# A minibinder against an Nmd3 N-terminal domain-containing protein

The target is an Nmd3 N-terminal domain-containing protein from a Candidatus Aenigmatarchaeota archaeon.

Target sequence: MRKKFCPKCGKATEKFYDNLCSECFLEKISFKDLIPDKISIKVCKYCGRVLWRNKYFNRVNDAVEEILSRLFKKDEIKEVFYEILDGKVSVKIWIRIDDLEKQEEKVSKLAIKSITCKFCFMKSTGYYQAILQVRASKDISSKILKEVEKQINILSKTDELAFISRIEELKNGFNIFIGSKKAALALVKILRRKFDGKIKISRKLGSIKKGKKLYRYTILLSMVNEWGRRSFNQVKKSLR

Starting binder: SNLTDEQMELLEEIYLEIQAVWEDDDLSEAEVRRRAREILRRARAAFGGEHPGLYERIKRDAYDQLGISQ

A model of the two together, with the target as the first chain:
């Protein structure tokens, strides 16, 4: 019986892939050039947000995964693994063609550029959508400012514009300039639960962008007491 | 101490224009600098007189956001 042989290596084989044995065929197949030589990302030096093109990420790993996910445009690439160490990304790809598998790997340079992101730029230049005008005694005003700072920090985790861009100190309170009107309105709800007083909300058309109206809010907080202290004192007096 | 409504609108426009330059990965450094200079010329006209400290912050942070040296 006549055996068939690979024309490149001479190995006896019954199955051919593009006229070669499996080993010779896999040697000519490479997707290594699709792995980038350099992965370039940006990191905000103030908030630590990771940036690639027009997308924001919490971690460098998340940006690298997004970049490498583009390798899946090739159907032959079935799995992608990576490791970030010492300014490099070791990338491993698993390739399947018919019933054959191949692994390839490449080390990409990781270039990280320190920048100021859009949101930190807006904060540093005084951007705001709302002003909280706090009017109260010095003690109550200080407590309100402390609560606003605490809550803005919490809200900033889900709202990139939840920042204080400026604080104006007054004899009878503060003017607190807040980037996000959504965050400012959420603060009103929180402060209404903790402090007794009057709250007046007004708005003014600030600009029109691409047919969308952008309003600036002024929120006047005329506060008298902290709720817990007032309620406690009234109860004591009534029991007498 | 306070910006006019018109100055605040221009500040917002500056943020958007800088973002557009930043998002364009195809620009050379020279083209980024040219576009940044054009944007900052308008910022200087609006803020450089009455708000020179604000203008300098805008300039510094715009170049920093774009990842180029001044």

All structures here are computer models, and every effect on binding is predicted from them rather than measured.

## The binder's first and third helices

Problem, round 1. What do p.Leu11Val, p.Asp25Asn and p.Asp61Pro do to the starting binder?

Solution. The prediction is essentially unchanged, so the start remains the parent sequence. In helix 1, Val11 keeps leucine's contact with target Thr125, while Asn25, in a loop, makes no lasting contact. In helix 3, Pro61 gives up a hydrogen bond to target Ser124 but rests against Thr116 and Phe121. Binder Asp5 also loses its salt bridge to target Lys204.

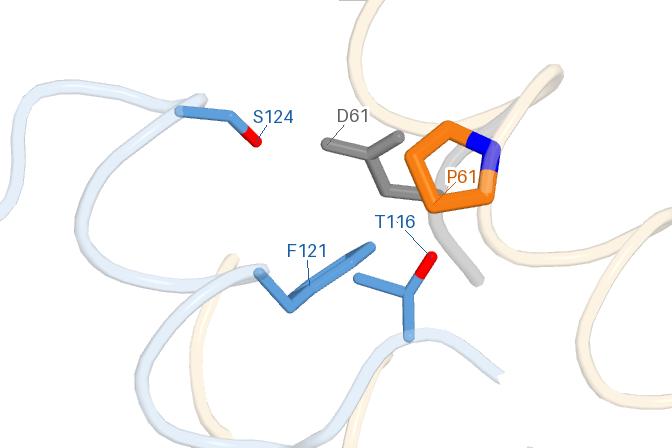
The p.Asp61Pro change near target Thr116, Phe121 and Ser124, with the old side chain gray, the new one orange and target residues blue. In every panel, a dashed line is a polar contact in that particular model; a bond that most other predictions lack is treated as absent in the text.

Problem, round 2. How does the binder fare with p.Met8Gln, p.Glu13Trp, p.Leu54Tyr and p.Gly67Arg?

Solution. It comes out behind in the prediction, with no reliable placement on the target. In the parent, Met8 lies against target Tyr128 and Arg216, Glu13 grazes Lys209, Leu54 meets Thr125, and Gly67's backbone bonds to Lys113. Added polarity at 8 or bulk elsewhere could be responsible.

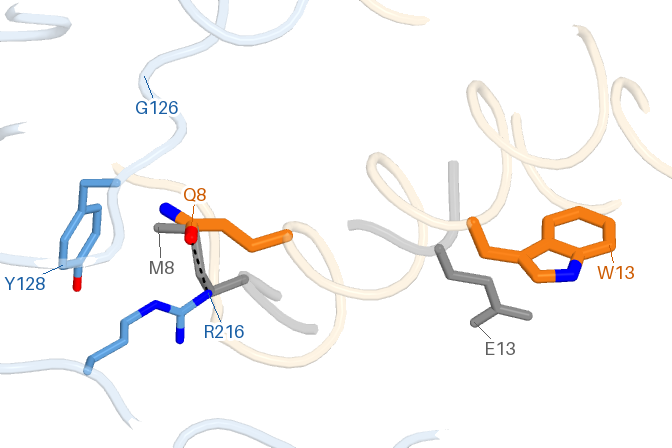
The p.Met8Gln and p.Glu13Trp changes, with target Gly126, Tyr128 and Arg216.

Problem, round 3. What follows from p.Arg57Glu alone?

Solution. The change is predicted to destabilize the complex, and the binding mode becomes uncertain. Binder Arg57, in helix 3, hydrogen-bonds to the backbone of target Ser124. Arginine can donate to a backbone carbonyl and glutamate cannot, which may explain the loss.

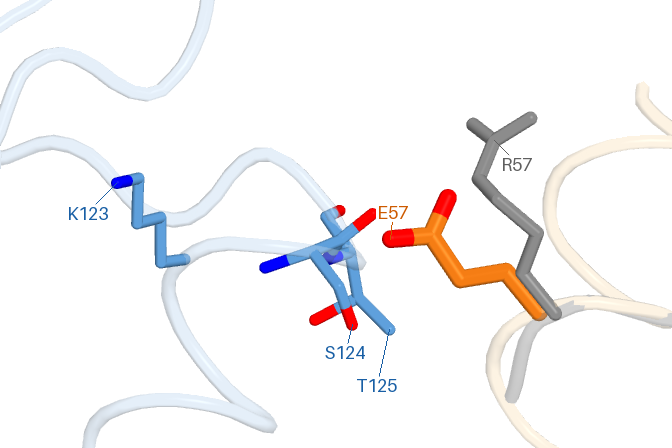
The p.Arg57Glu variant laid onto the parent's pose, near target Lys123, Ser124 and Thr125.

Problem, round 4. What is the effect of p.Asp64Asn?

Solution. This variant falls behind in the prediction and cannot be placed reliably. Binder Asp64 forms a salt bridge with target Lys45, touches Ile115 and hydrogen-bonds to Thr116. Asparagine has nearly the same shape, so the negative charge probably matters in this pose.

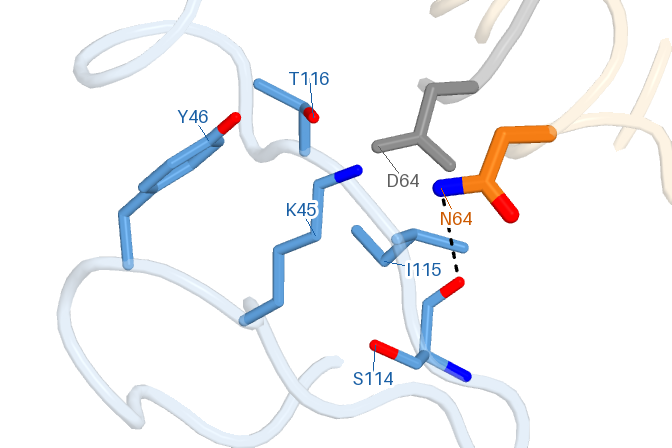
The p.Asp64Asn change beside target Lys45, Ile115 and Thr116.

## Along the face of helix 1

Problem, round 5. How does p.Asp5Val affect the complex?

Solution. It is predicted to destabilize it, leaving the pose in doubt. Valine cannot replace binder Asp5's salt bridge to target Lys204. That bridge vanishes without penalty in round 1, however, so valine's poor fit to a polar site or a helix may also contribute.

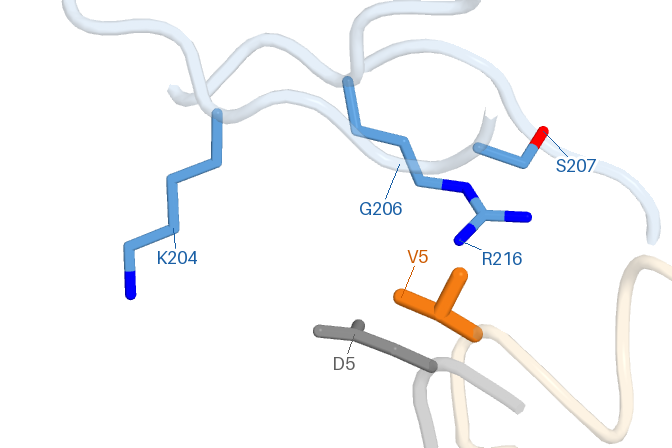
The p.Asp5Val change near target Lys204, Ser207 and Arg216.

Problem, round 6. What happens with p.Met8Ile, p.Glu23Leu and p.Leu54Val?

Solution. The trio comes out behind in the prediction, without a dependable pose. Binder Met8 and Leu54, which meet target Tyr128 and Thr125 respectively, become β-branched residues, generally less suited to helices. Leucine also replaces Glu23 beside polar target Asn54. No single cause can be separated out.

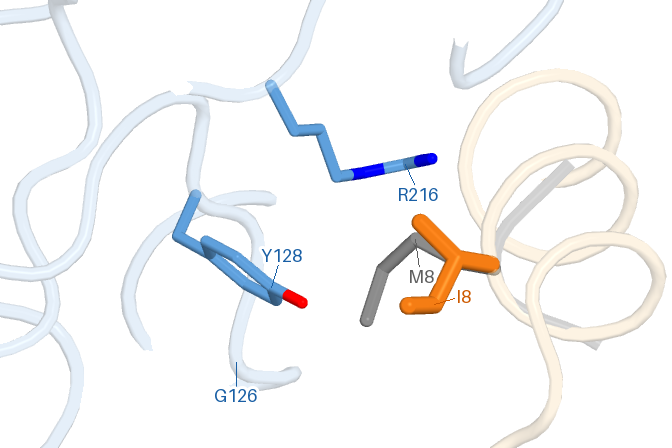
The p.Met8Ile change laid onto the parent's pose, near target Tyr128 and Arg216.

Problem, round 7. Where do p.Glu9Ala, p.Leu11Ile, p.Tyr15Asn and p.Gln19Asn leave the design?

Solution. They leave it behind in the prediction, with no trustworthy placement. The parent's Tyr15 nestles among target Phe121, Met122, Thr125 and Tyr127, hydrogen-bonding to Thr125 and the Met122 backbone. Small asparagine is unlikely to fill that space, though the binder's contacts from 9, 11 and 19 to target Ser207, Thr125 and Lys118 are also at stake.

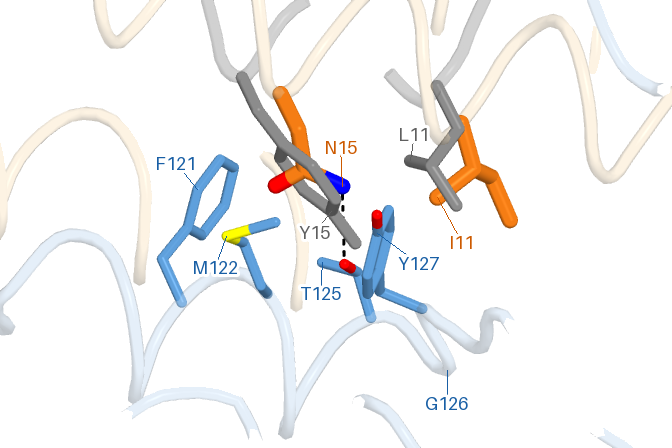
The p.Tyr15Asn and p.Leu11Ile changes, with target Phe121, Met122, Thr125 and Tyr127.

Problem, round 8. What do p.Glu12Ala, p.Trp22His and p.Arg57Lys do together?

Solution. They are predicted to destabilize the complex, and no convincing pose emerges. Alanine cannot make binder Glu12's salt bridges to target Lys209 and Arg216. Histidine offers less surface than Trp22 to target Lys42, Leu51 and Tyr56, and lysine may not reproduce Arg57's bond to target Ser124. Any of these could matter.

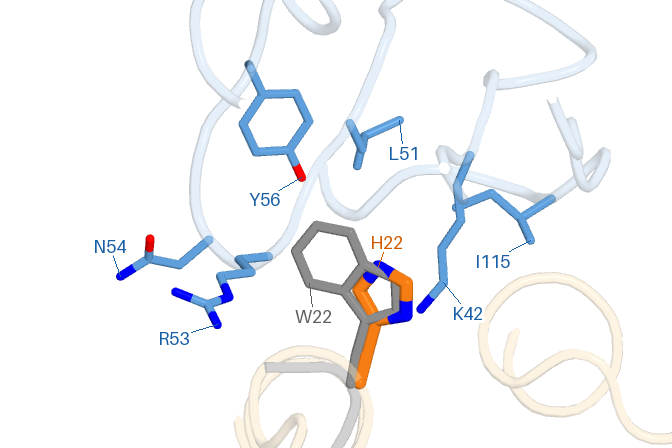
The p.Trp22His change laid onto the parent's pose, near target Lys42, Leu51 and Tyr56.

Problem, round 9. What is the result of p.Met8Leu, p.Glu9Asp and p.Glu12Gln?

Solution. The variant comes out far ahead in the prediction and becomes the parent sequence. As the binder shifts, Asp9 forms a salt bridge with target Arg216, previously paired with Glu12. Gln12 stays against target Tyr127 and bonds to the Tyr128 backbone, while Leu8 only brushes Tyr128 and Arg216. Binder Ile18 and Gln19 gain contact with target Phe121, and Leu11 and Leu54 leave Thr125. The gain may reflect this overall reseating.

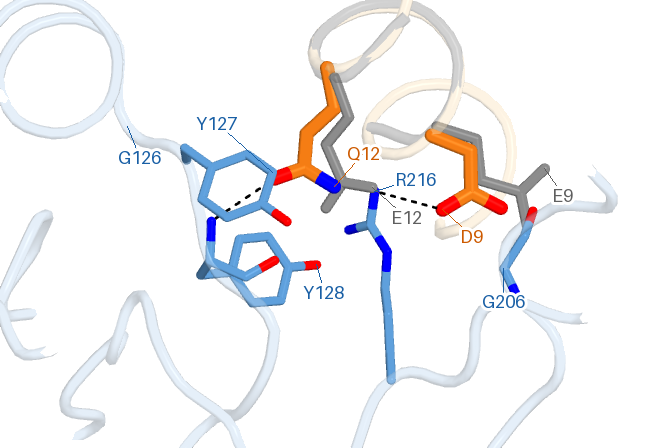
The p.Glu12Gln and p.Glu9Asp changes near target Tyr127, Tyr128 and Arg216, with the old binder laid onto the new pose.

## Positions 22 and 61 and accompanying sites

Problem, round 10. How do p.Ile18Thr, p.Trp22Gln and p.Arg37Glu compare with the parent?

Solution. They are predicted to stabilize the complex and are carried forward. Binder Thr18 still meets target Phe121, Gln22 only skims Leu51 and Ile115 where tryptophan sat snugly, and position 37, in helix 2, has no lasting target contact. The pose moves again: binder Leu8 settles against target Arg216 and Tyr15 bonds to Thr125, while Gln12 loses Tyr127 and Tyr128. These contacts do not clearly explain the gain.

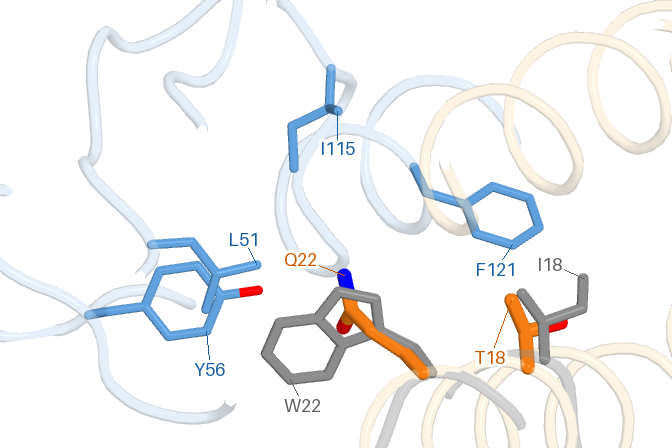
The p.Trp22Gln and p.Ile18Thr changes near target Leu51, Ile115 and Phe121, with the old binder laid onto the new pose.

Problem, round 11. What comes of p.Asp5Asn, p.Asp9Phe, p.Gln22His and p.Gln65Met?

Solution. The design drops far behind in the prediction, and its placement is unreliable. Binder Asp5 and Asp9 pair with target Lys204 and Arg216, so removing both charges is a plausible cause. The changes to the lightly engaged Gln22 and to Gln65, which lies against target Lys118, cannot be excluded.

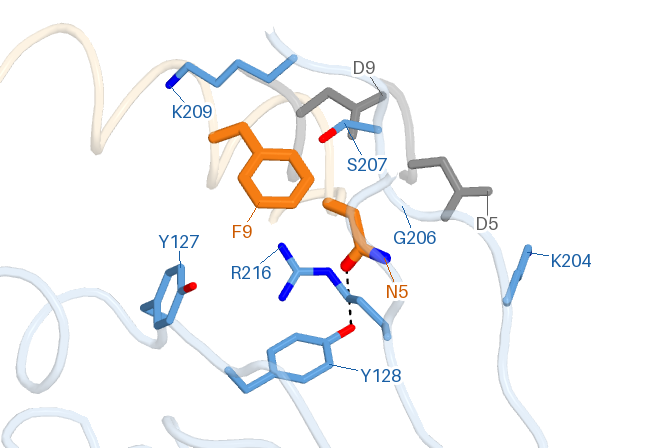
The p.Asp9Phe and p.Asp5Asn changes, with target Lys204, Ser207 and Arg216.

Problem, round 12. What does p.Asp61Phe do by itself?

Solution. It comes out ahead in the prediction and joins the parent sequence. Binder Phe61 keeps aspartate's contacts with target Thr116 and Phe121 but drops the hydrogen bond to Ser124, which round 1 also suggests is dispensable. A nonpolar ring probably suits the neighboring target ring better than a charge does. The binder shifts, bringing Leu8 and Leu11 against target Tyr127 and taking Tyr15 away from Met122 and Thr125.

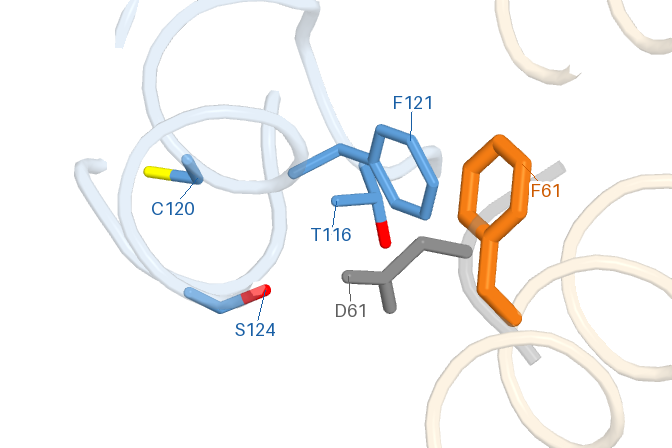
The p.Asp61Phe change beside target Thr116, Phe121 and Ser124.

## The middle of helix 1

Problem, round 13. How do p.Asp9His, p.Tyr15Phe and p.Glu23Lys fare?

Solution. They are predicted to destabilize the complex severely. Binder His9 loses aspartate's links to target Ser207 and Arg216. Phe15 still lies against target Cys117, Lys118 and Phe121, but lacks tyrosine's hydrogen bonds to the Thr116 and Lys118 backbone. Lys23 trades a salt bridge with target Lys42 for a hydrogen bond to Asn54. The combined polar losses probably account for the decline.

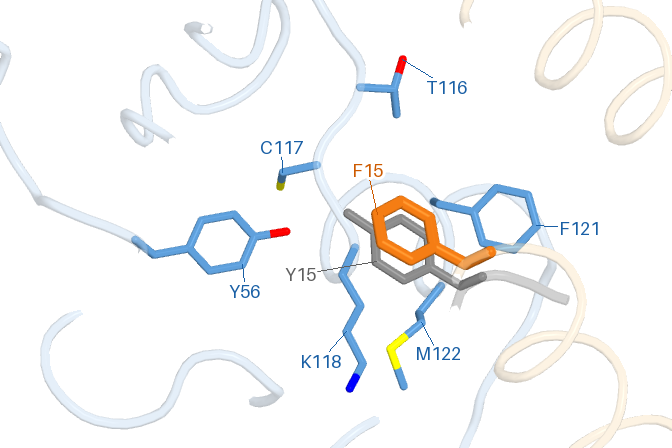
The p.Tyr15Phe change among target Thr116, Cys117, Lys118 and Phe121.

Problem, round 14. What is the effect of p.Asp9Ile, p.Leu11His and p.Phe61Tyr?

Solution. The prediction puts this variant far behind, with no credible pose. Isoleucine cannot supply binder Asp9's salt bridge, histidine puts a polar ring where Leu11 meets target Thr125 and Tyr127, and Tyr61 adds a hydroxyl near target Phe121. Their separate effects are unknown.

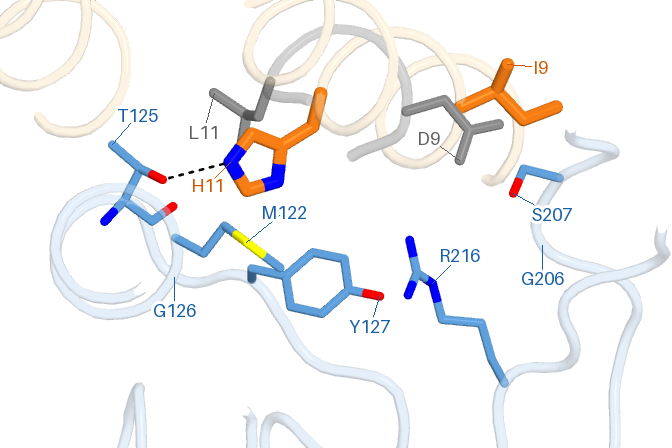
The p.Leu11His and p.Asp9Ile changes, with target Thr125, Tyr127, Ser207 and Arg216.

Problem, round 15. What happens with p.Leu3Tyr, p.Leu8Gln, p.Tyr15Leu and p.Leu54Ser?

Solution. A large destabilization is predicted, and the pose is uncertain. Leucine lacks both the ring and the hydroxyl of binder Tyr15. Polar residues also replace Leu8, against target Tyr127 and Tyr128, and Leu54, against Thr125, so the damage may be shared. Binder Leu3 only grazes target Thr125 in the parent.

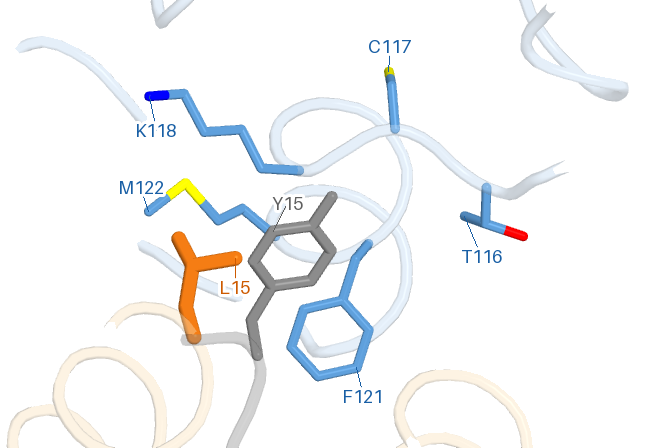
The p.Tyr15Leu change near target Thr116, Lys118 and Phe121.

Problem, round 16. How does the design respond to p.Leu8Gln, p.Tyr15Phe and p.Phe61Met?

Solution. It comes out well behind in the prediction. In a shifted pose, binder Gln8 loses leucine's contacts with target Tyr127 and Tyr128, and Met61 keeps Phe121 but loses Thr116. Binder Phe15 moves toward target Met122 and Tyr127 without tyrosine's backbone bonds. As in round 13, the hydroxyl seems useful, although neither round isolates it.

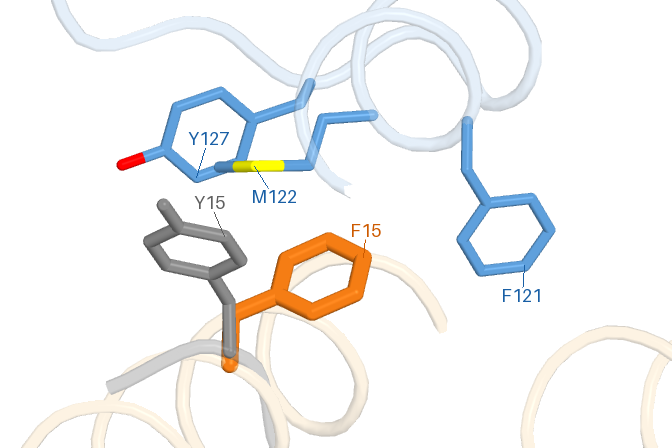
The p.Tyr15Phe change near target Phe121, Met122 and Tyr127, with the old binder laid onto the new pose.

Problem, round 17. What does p.Leu11Arg do alone?

Solution. It is predicted to destabilize the complex strongly. Binder Arg11 bonds to the backbone of target Thr125 but gives up leucine's close fit against Thr125 and Tyr127. Binder Leu8 also loses target Tyr127 and Tyr128, and Asp9 loses its bond to Ser207. A long, charged side chain apparently disrupts this nonpolar cluster.

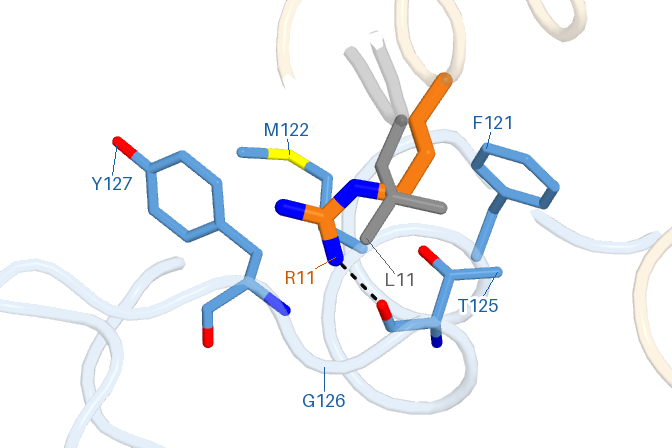
The p.Leu11Arg change beside target Thr125, Gly126 and Tyr127.

Problem, round 18. What follows from p.Ser1Gly, p.Gln12Glu, p.Leu16Asp and p.Glu23Gln?

Solution. The set comes out ahead in the prediction and is kept. Binder Glu12 replaces glutamine's hydrogen bonds with salt bridges to target Lys118 and Lys209, and Asp16 also pairs with Lys118, where leucine had no lasting contact. Gln23 exchanges the bridge to target Lys42 for a bond to the Arg53 backbone, and Gly1 just brushes Arg166. Charge matching is a likely contributor. Glu12 is the starting residue restored, suggesting that its value depends on the pose and its neighbors.

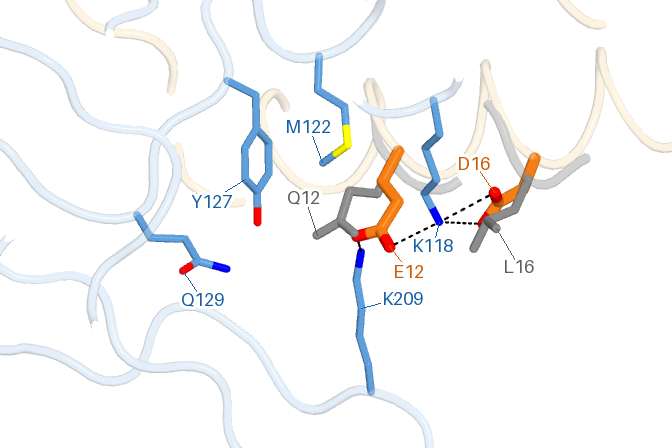
The p.Gln12Glu and p.Leu16Asp changes, with target Lys118, Met122 and Lys209.

## What the target wants from a binder

The round 18 design is the best overall, far ahead of the start in the prediction and with a confidently modelled interface.

Final binder: GNLTDEQLDLLEEIYDETQAVQQDDDLSEAEVRRRAEEILRRARAAFGGEHPGLYERIKRFAYDQLGISQ

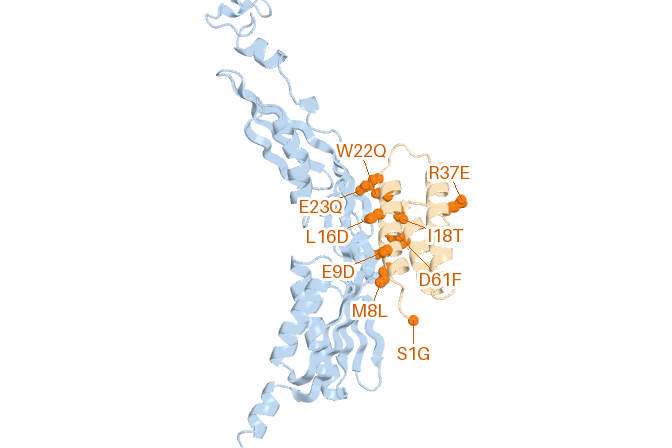
The final complex, with the target pale blue, the binder pale orange and side chains that differ from the start as orange spheres.

The predictions favor acidic residues along binder helix 1: Asp5 and Asp9 for target Lys204 and Arg216, and Glu12 and Asp16 for Lys118, with Glu12 also reaching Lys209. Beside them, they favor binder leucines at 8 and 11 against target Tyr127, and Tyr15, which meets target Phe121 and bonds to the nearby backbone. Position 22 does not appear to need a large ring.

On binder helix 3, they favor Phe61 against target Thr116 and Phe121, Arg57 bonding to the Ser124 backbone, and Leu54 against Thr125. Binder Asp64 matters in the starting pose but is not among the final contacts.

The clearest things to avoid, each tested alone, are arginine at binder position 11 and, in the starting design, valine at 5, glutamate at 57 and asparagine at 64. Replacing Tyr15, removing the acid at 9 or making position 8 polar also looks unfavorable, though that evidence comes only from combined changes.